# Designing a minibinder for a Neisseria Roadblock/LAMTOR2 protein

A lone phenylalanine is the only aromatic residue at this binding site, in a loop linking a leucine-rich helix to a β-strand. The target is a Roadblock/LAMTOR2 domain-containing protein from Neisseria, and the design is a 63-residue minibinder. All structures and binding effects here are computed predictions, not experimental results.

Target sequence: MRKVVKREMLRNTLDTLHAESKGLTASAIVSIDGLPIVSVLERNIDSSRVGSLSAVLMSLCAQTARLLSCGNFNQMTLQGNQGDVLLMQISDELALVSTAHSNTPMGMILVQLRRAVKEIRRQLGDGE

Starting binder: NTFDLKVEIEDDSPAAIVRKVVKVIKKEIKKRFPGSEDMEEKLKELEEIEKKYLKKAEKLDSQ

Computed backbone of the complex, before any changes:
Amino acid sequence: MRKVVKREMLRNTLDTLHAESKGLTASAIVSIDGLPIVSVLERNIDSSRVGSLSAVLMSLCAQTARLLSCGNFNQMTLQGNQGDVLLMQISDELALVSTAHSNTPMGMILVQLRRAVKEIRRQLGDGE
Amino acid sequence: NTFDLKVEIEDDSPAAIVRKVVKVIKKEIKKRFPGSEDMEEKLKELEEIEKKYLKKAEKLDSQ
């Protein structure tokens, strides 16, 4: 019951993100182990190697943040010719992974992703 | 605080992407911790972190 309700709330948050953000093609909330918890697709992000690579990169960056004495890792963008991948840490165990068209204005997308991360954190904290 | 990373990729494998990320982190260490001993300790720790995550990334390279 609680697990199903949290997934539905998280999915609604991702649906809203995509409705408000032109250029986003897919989003997923993934565990640090690479398992997708919730996804909103154009296609394939939750079954793809992108999720597994994102988990590796988020773990690397979390360890690096401690090494740099920065506290928390905030975000990473991978920018390529065929699209962008945007990663934001939600917690020690979860990340938001989104894909976007390569010509999408990055500043606006990052603002929208930060808002989604804040809402996801609230939803996960309220379930306690 | 926090930090942001931006990495430009082309046809990079997962292992190549990890290497690019580590390269950016090395630059940041040298910038924030100038000096032989403190910088060297952090670069040494980063080498162990890189080795660990290269191994994980290489599993993704295999089909």

The binder's strand pairs with the target backbone from Asn74 to Gln79, while its two helices lie against the target helix. Each step mutates the template, meaning the best design so far.

## Step 1: Phe3Leu and Asp61Pro

Binder Phe3, on the strand, touches target Ala65, Leu68, Cys70 and Phe73 and pairs backbones with Asn74. Binder Asp61, in the tail, only grazes target Arg49.

The pair is expected to enhance affinity and enters the template. Leu3 keeps those contacts, adding target Thr64 and a backbone hydrogen bond to Gln75, while Pro61 stays peripheral. A smaller side chain may let the strand settle closer, though neither mutation is tested alone.

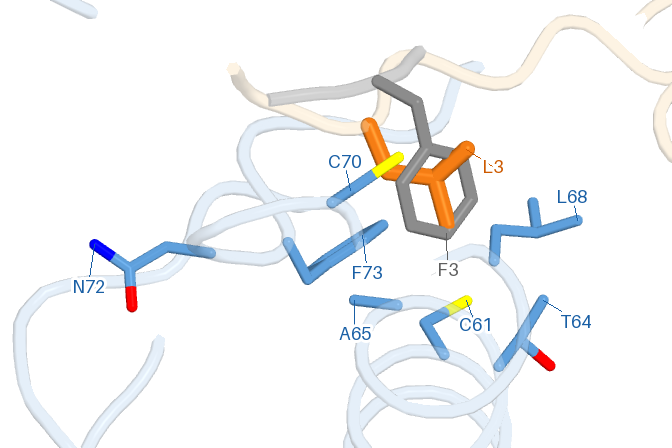
Phe3Leu (old side chain gray, new orange) among target residues (blue) including Thr64, Leu68 and Phe73. Only one of the repeated predictions is pictured each time, with dashes for its possible hydrogen bonds; the text counts only contacts that most of the models share.

## Step 2: Ile29Lys

Ile29, on the binder's first helix, rests against target Leu68. The calculation favors lysine, which is carried forward.

Lys29 still touches Leu68, hydrogen-bonds to its backbone and reaches target Cys70, while binder Leu3 loses touch with target Ala65 and Leu68. Lysine probably suits this helix end because its hydrocarbon stem can cover leucine while its amine meets a free carbonyl.

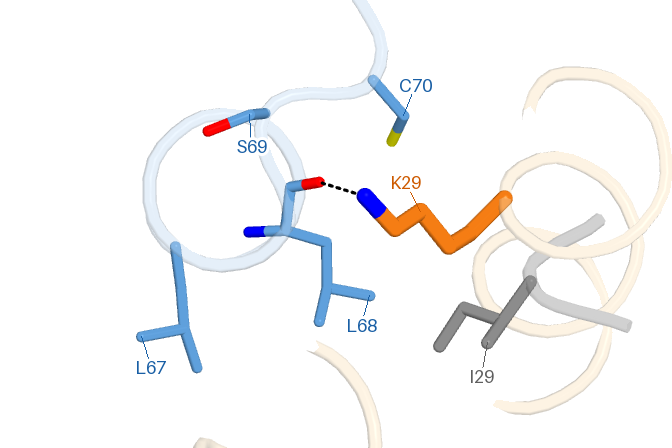
Ile29Lys beside target Leu67, Leu68, Ser69 and Cys70.

## Step 3: Phe33Trp and Tyr53Phe

Phe33, in a binder loop, contacts target Cys70. Tyr53, on the binder's second helix, lies across target Val56, Ser59, Leu60 and Gln63, hydrogen-bonding to the last.

The double mutant is a poorer predicted binder. Both rings keep their partners, but the Gln63 bond disappears, as does one from binder Arg32 to the target Cys70 backbone. Either mutation could be responsible.

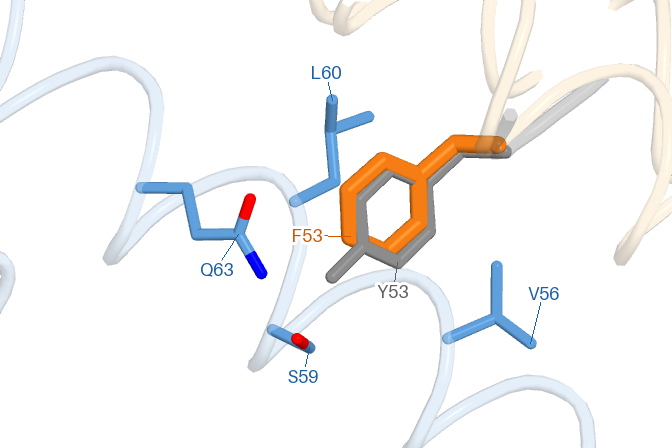
Tyr53Phe against target Val56, Ser59, Leu60 and Gln63.

## Step 4: Leu5Ser and Val18Ile

On the binder strand, Leu5 nestles against target Phe73 and Met76 and pairs backbones with Gln75 and Thr77. Binder Val18, on the first helix, touches target Leu60.

The predicted effect is strongly negative, and no reliable binding arrangement emerges. Putting a small polar serine into a greasy contact is a plausible cause, although crowding by Ile18 cannot be excluded.

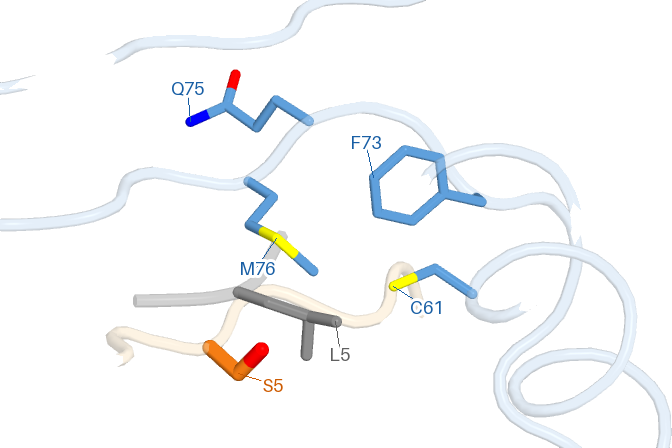
Leu5Ser near target Cys61, Phe73, Gln75 and Met76.

## Step 5: Phe33Trp

Binder Phe33, the loop contact with target Cys70, now changes alone. The mutation is expected to reduce affinity.

Trp33 still touches Cys70, so the contacts offer no explanation. Tryptophan may therefore account for step 3, leaving the value of the Tyr53 hydroxyl unsettled.

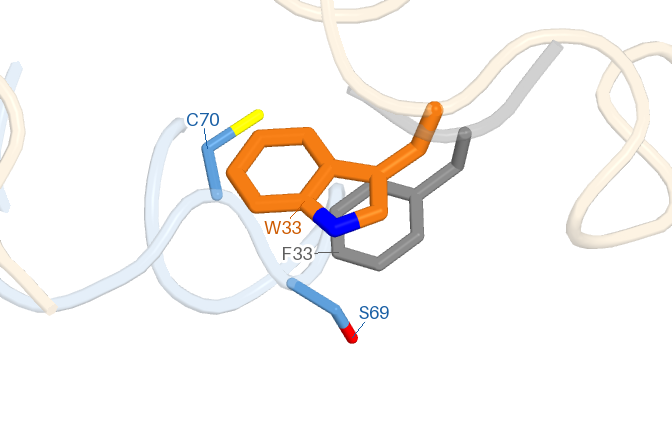
Phe33Trp next to target Ser69 and Cys70.

## Step 6: Leu46Phe and Ile49Val

Both residues sit on the binder's second helix and touch target Leu67, with Ile49 also reaching target Gln63. This variant is expected to be a much weaker binder.

Both replacements retain Leu67, but Val49 loses Gln63, and binder Asn1 loses its backbone bond to target Asn72. Enlarging one side chain while shortening its neighbor may shift how the binder sits.

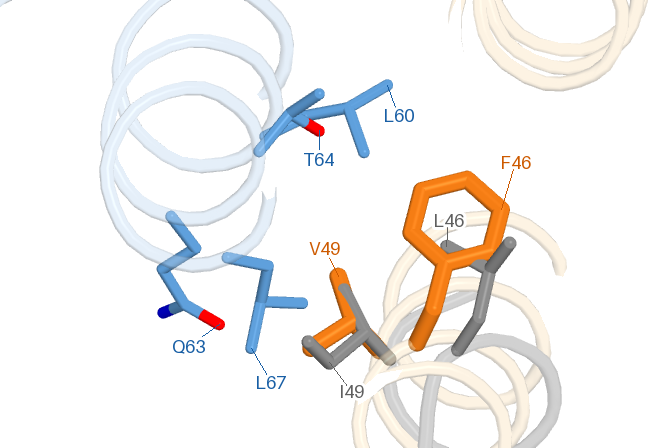
Leu46Phe and Ile49Val facing target Leu60, Gln63, Thr64 and Leu67.

## Step 7: Lys6Ile

Lys6, on the binder strand, leans on target Gln79. Predicted affinity is essentially unchanged, so the template keeps lysine. Ile6 makes the same contact, suggesting that the charge matters little here.

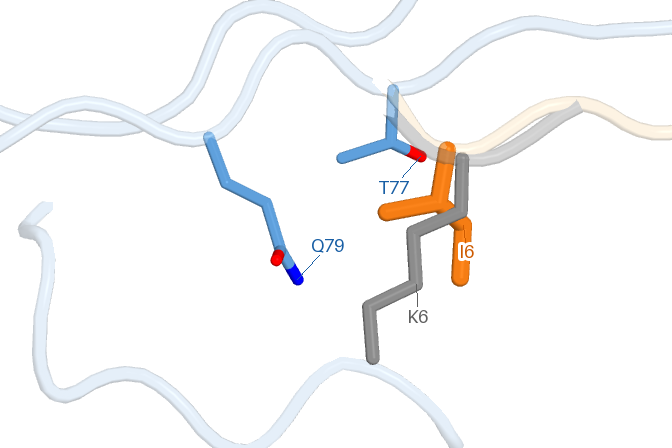
Lys6Ile across from target Thr77 and Gln79.

## Step 8: Arg32Lys

Arg32, ending the binder's first helix, hydrogen-bonds to the backbone of target Cys70. The swap is disfavored by the calculation.

Lys32 makes no lasting target contact. Positive charge alone seems insufficient, and arginine's longer reach and multiple hydrogen-bond donors probably make the difference.

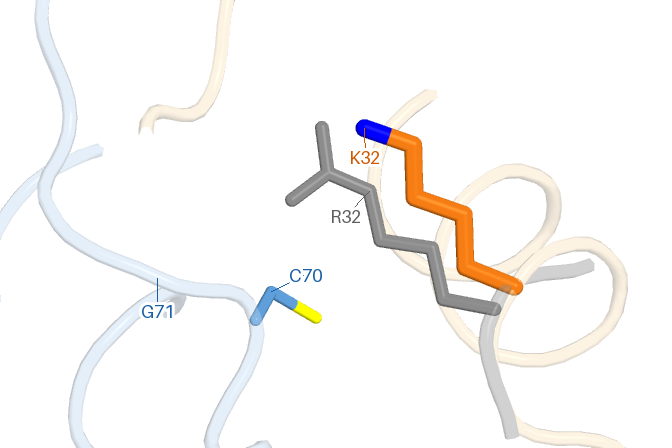
Arg32Lys near target Cys70 and Gly71.

## Step 9: Glu8Ala and Ile49Ala

Binder Glu8, on the strand, just brushes target Gln79, whereas binder Ile49 sits against target Gln63 and Leu67. Together the alanines are expected to reduce affinity sharply.

Ala8 remains marginal, and Ala49 only skims target Leu60 and Gln63. Lost packing at position 49 is the likelier cause and would fit step 6, but neither step isolates it.

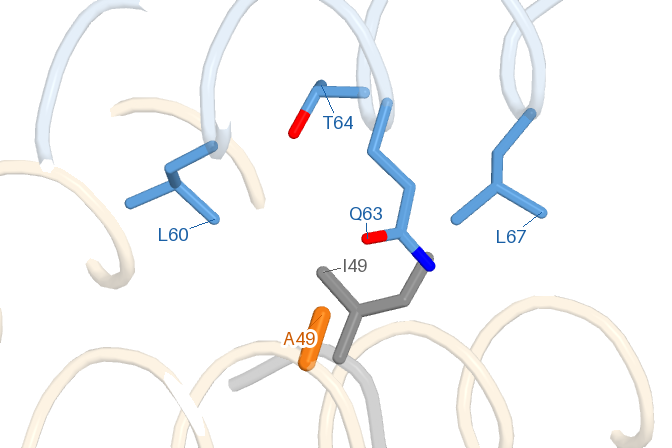
Ile49Ala opposite target Leu60, Gln63, Thr64 and Leu67.

## Step 10: Asn1Ser

The binder's first residue, Asn1, pairs backbones with target Asn72. The predicted effect is neutral, and the template stands. Ser1 keeps the bond, which needs no particular side-chain group.

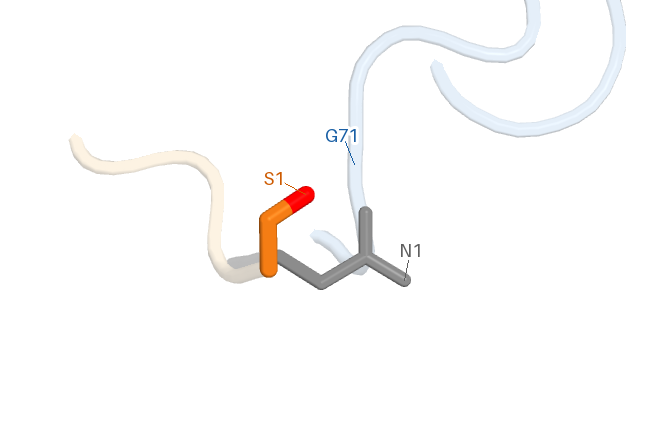
Asn1Ser beside target Gly71.

## Step 11: Leu3Thr and Leu60Trp

In the template, binder Leu3 forms backbone bonds with target Asn72 and Asn74. The binder's own Leu60, in its tail, touches target Ser52 and Leu53.

The calculation strongly disfavors the pair and cannot place the binder with any certainty. Threonine may be too polar for its surroundings, or tryptophan too bulky, but their effects cannot be separated.

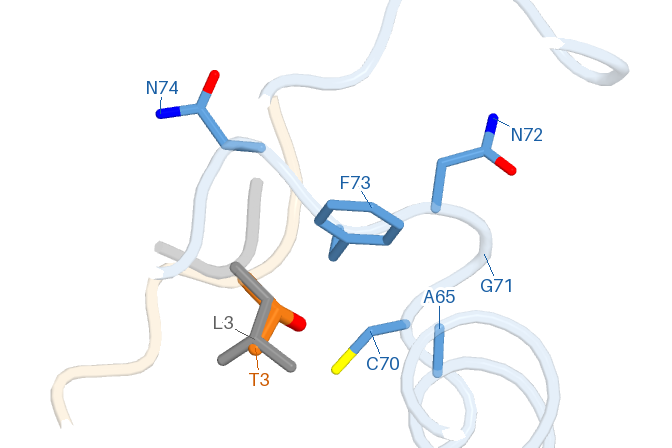
Leu3Thr among target residues including Ala65, Cys70, Phe73 and Asn74.

## Step 12: Tyr53Leu

Binder Tyr53 spans target Val56, Ser59, Leu60 and Gln63, with a hydrogen bond to Gln63. The leucine variant is a far poorer predicted binder.

Leu53 keeps the first three contacts but loses Gln63 entirely. Phenylalanine still touches Gln63 in step 3, where the setback is smaller, so the ring's reach and broad face probably matter.

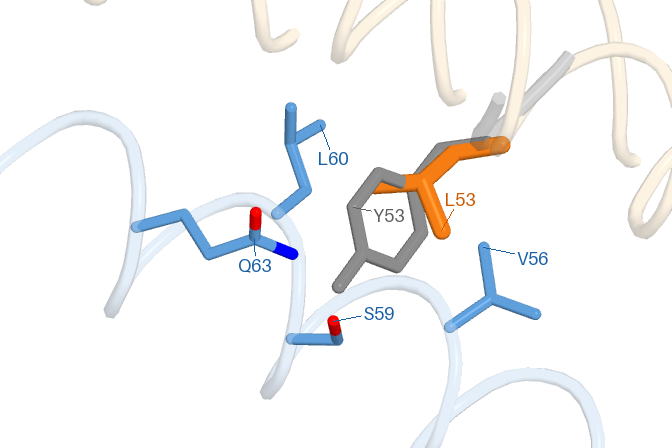
Tyr53Leu against target Val56, Ser59, Leu60 and Gln63.

## Step 13: Val21Ile

Val21, on the binder's first helix, bridges target Leu60 and Met76. Expected affinity stays about level, and valine is retained.

Ile21 adds target Leu57 and Cys61, while binder Ile25 loses Cys61. The extra carbon seems to fit, but may mostly redistribute the packing.

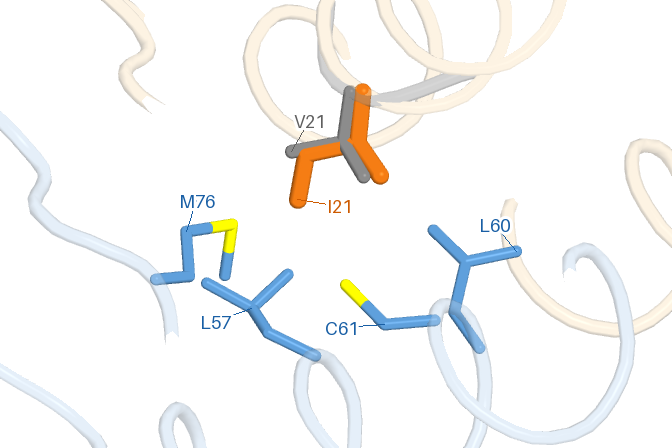
Val21Ile amid target Leu57, Leu60, Cys61 and Met76.

## Step 14: Asp38Leu

Asp38, on the binder's second helix, hardly reaches target Leu68. The calculation shows no real preference, so aspartate stays.

Leu38 does settle against Leu68, but binder Met39 gives up that same contact. One hydrophobic partner apparently replaces another.

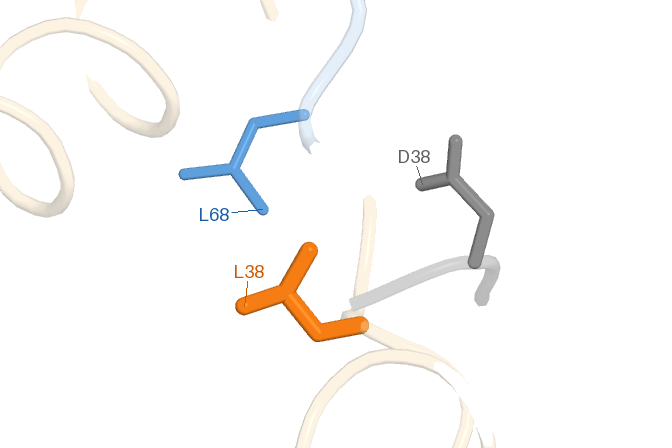
Asp38Leu next to target Leu68.

## Step 15: Lys29Met

Binder Lys29 touches target Leu68 and Cys70 and hydrogen-bonds to the Leu68 backbone. With methionine, the design is expected to be a much weaker binder.

Met29 keeps only the Leu68 packing, and contacts elsewhere vanish, including binder Leu5 with target Phe73. Neither methionine nor the original isoleucine has a side-chain donor, which points to the amine as lysine's advantage.

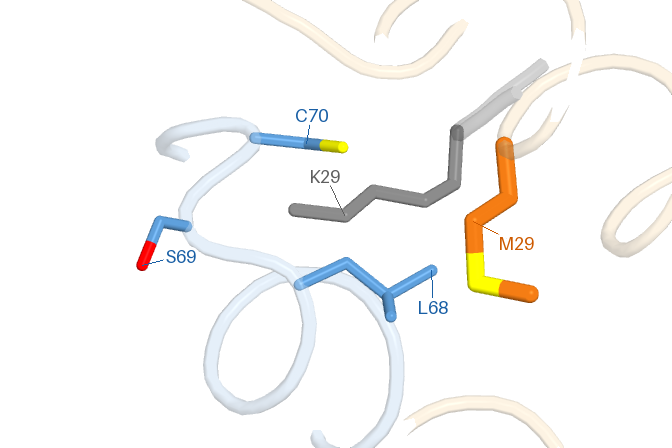
Lys29Met beside target Leu68, Ser69 and Cys70.

## Step 16: Glu8Arg

Binder Glu8 makes only glancing contact with target Gln79. Reversing its charge leaves predicted affinity much the same, and the mutation is not kept.

Arg8 lies against Gln79 and hydrogen-bonds to target Asn81. The cost of desolvating and ordering a flexible side chain may cancel those gains.

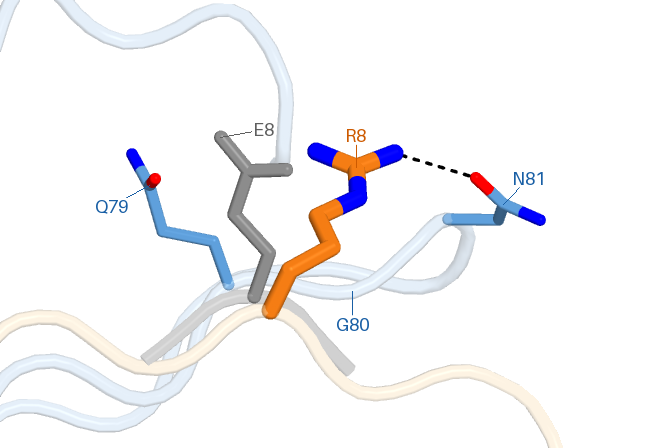
Glu8Arg near target Gln79, Gly80 and Asn81.

## The design with Phe3Leu, Ile29Lys and Asp61Pro

The best design overall is the template from step 2. It is a far better predicted binder than the start, with a confidently modelled interface.

Final binder: NTLDLKVEIEDDSPAAIVRKVVKVIKKEKKKRFPGSEDMEEKLKELEEIEKKYLKKAEKLPSQ

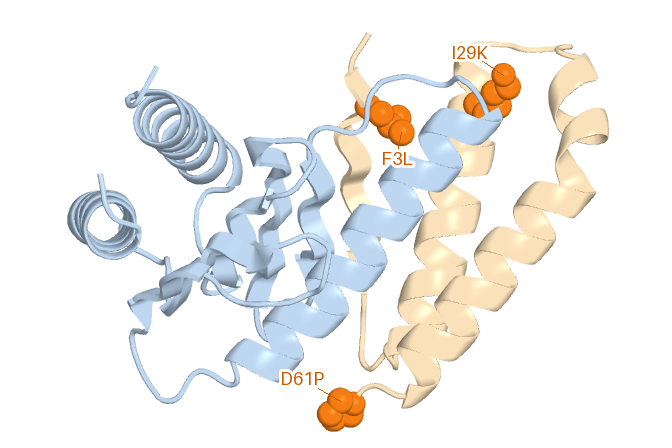
The final complex, with the target pale blue, the binder pale orange, and the Phe3Leu, Ile29Lys and Asp61Pro side chains as orange spheres.

## What this target wants from a binder

The predictions favor a strand paired with the target backbone from Asn72 to Gln79, backed by hydrophobic cover for the target helix. The preferred binder has leucines at 3, 5, 46 and 60 and isoleucine at 49, although that evidence comes from paired mutations. Binder position 21 accepts valine or isoleucine.

Single mutations give the clearest preferences: binder Lys29 and Arg32 to donate hydrogen bonds to the backbone of target Leu68 and Cys70, binder Phe33 beside that cysteine, and aromatic Tyr53 on the binder to reach target Gln63.

The calculations argue against purely hydrophobic side chains at binder position 29, lysine at 32, tryptophan at 33 and leucine at 53. More tentatively, they discourage small or polar residues at 3, 5 and 49 and bulky aromatics at 46 and 60. Positions 1, 6, 8 and 38 tolerate the single mutations tried, but extra contacts there bring no predicted gain.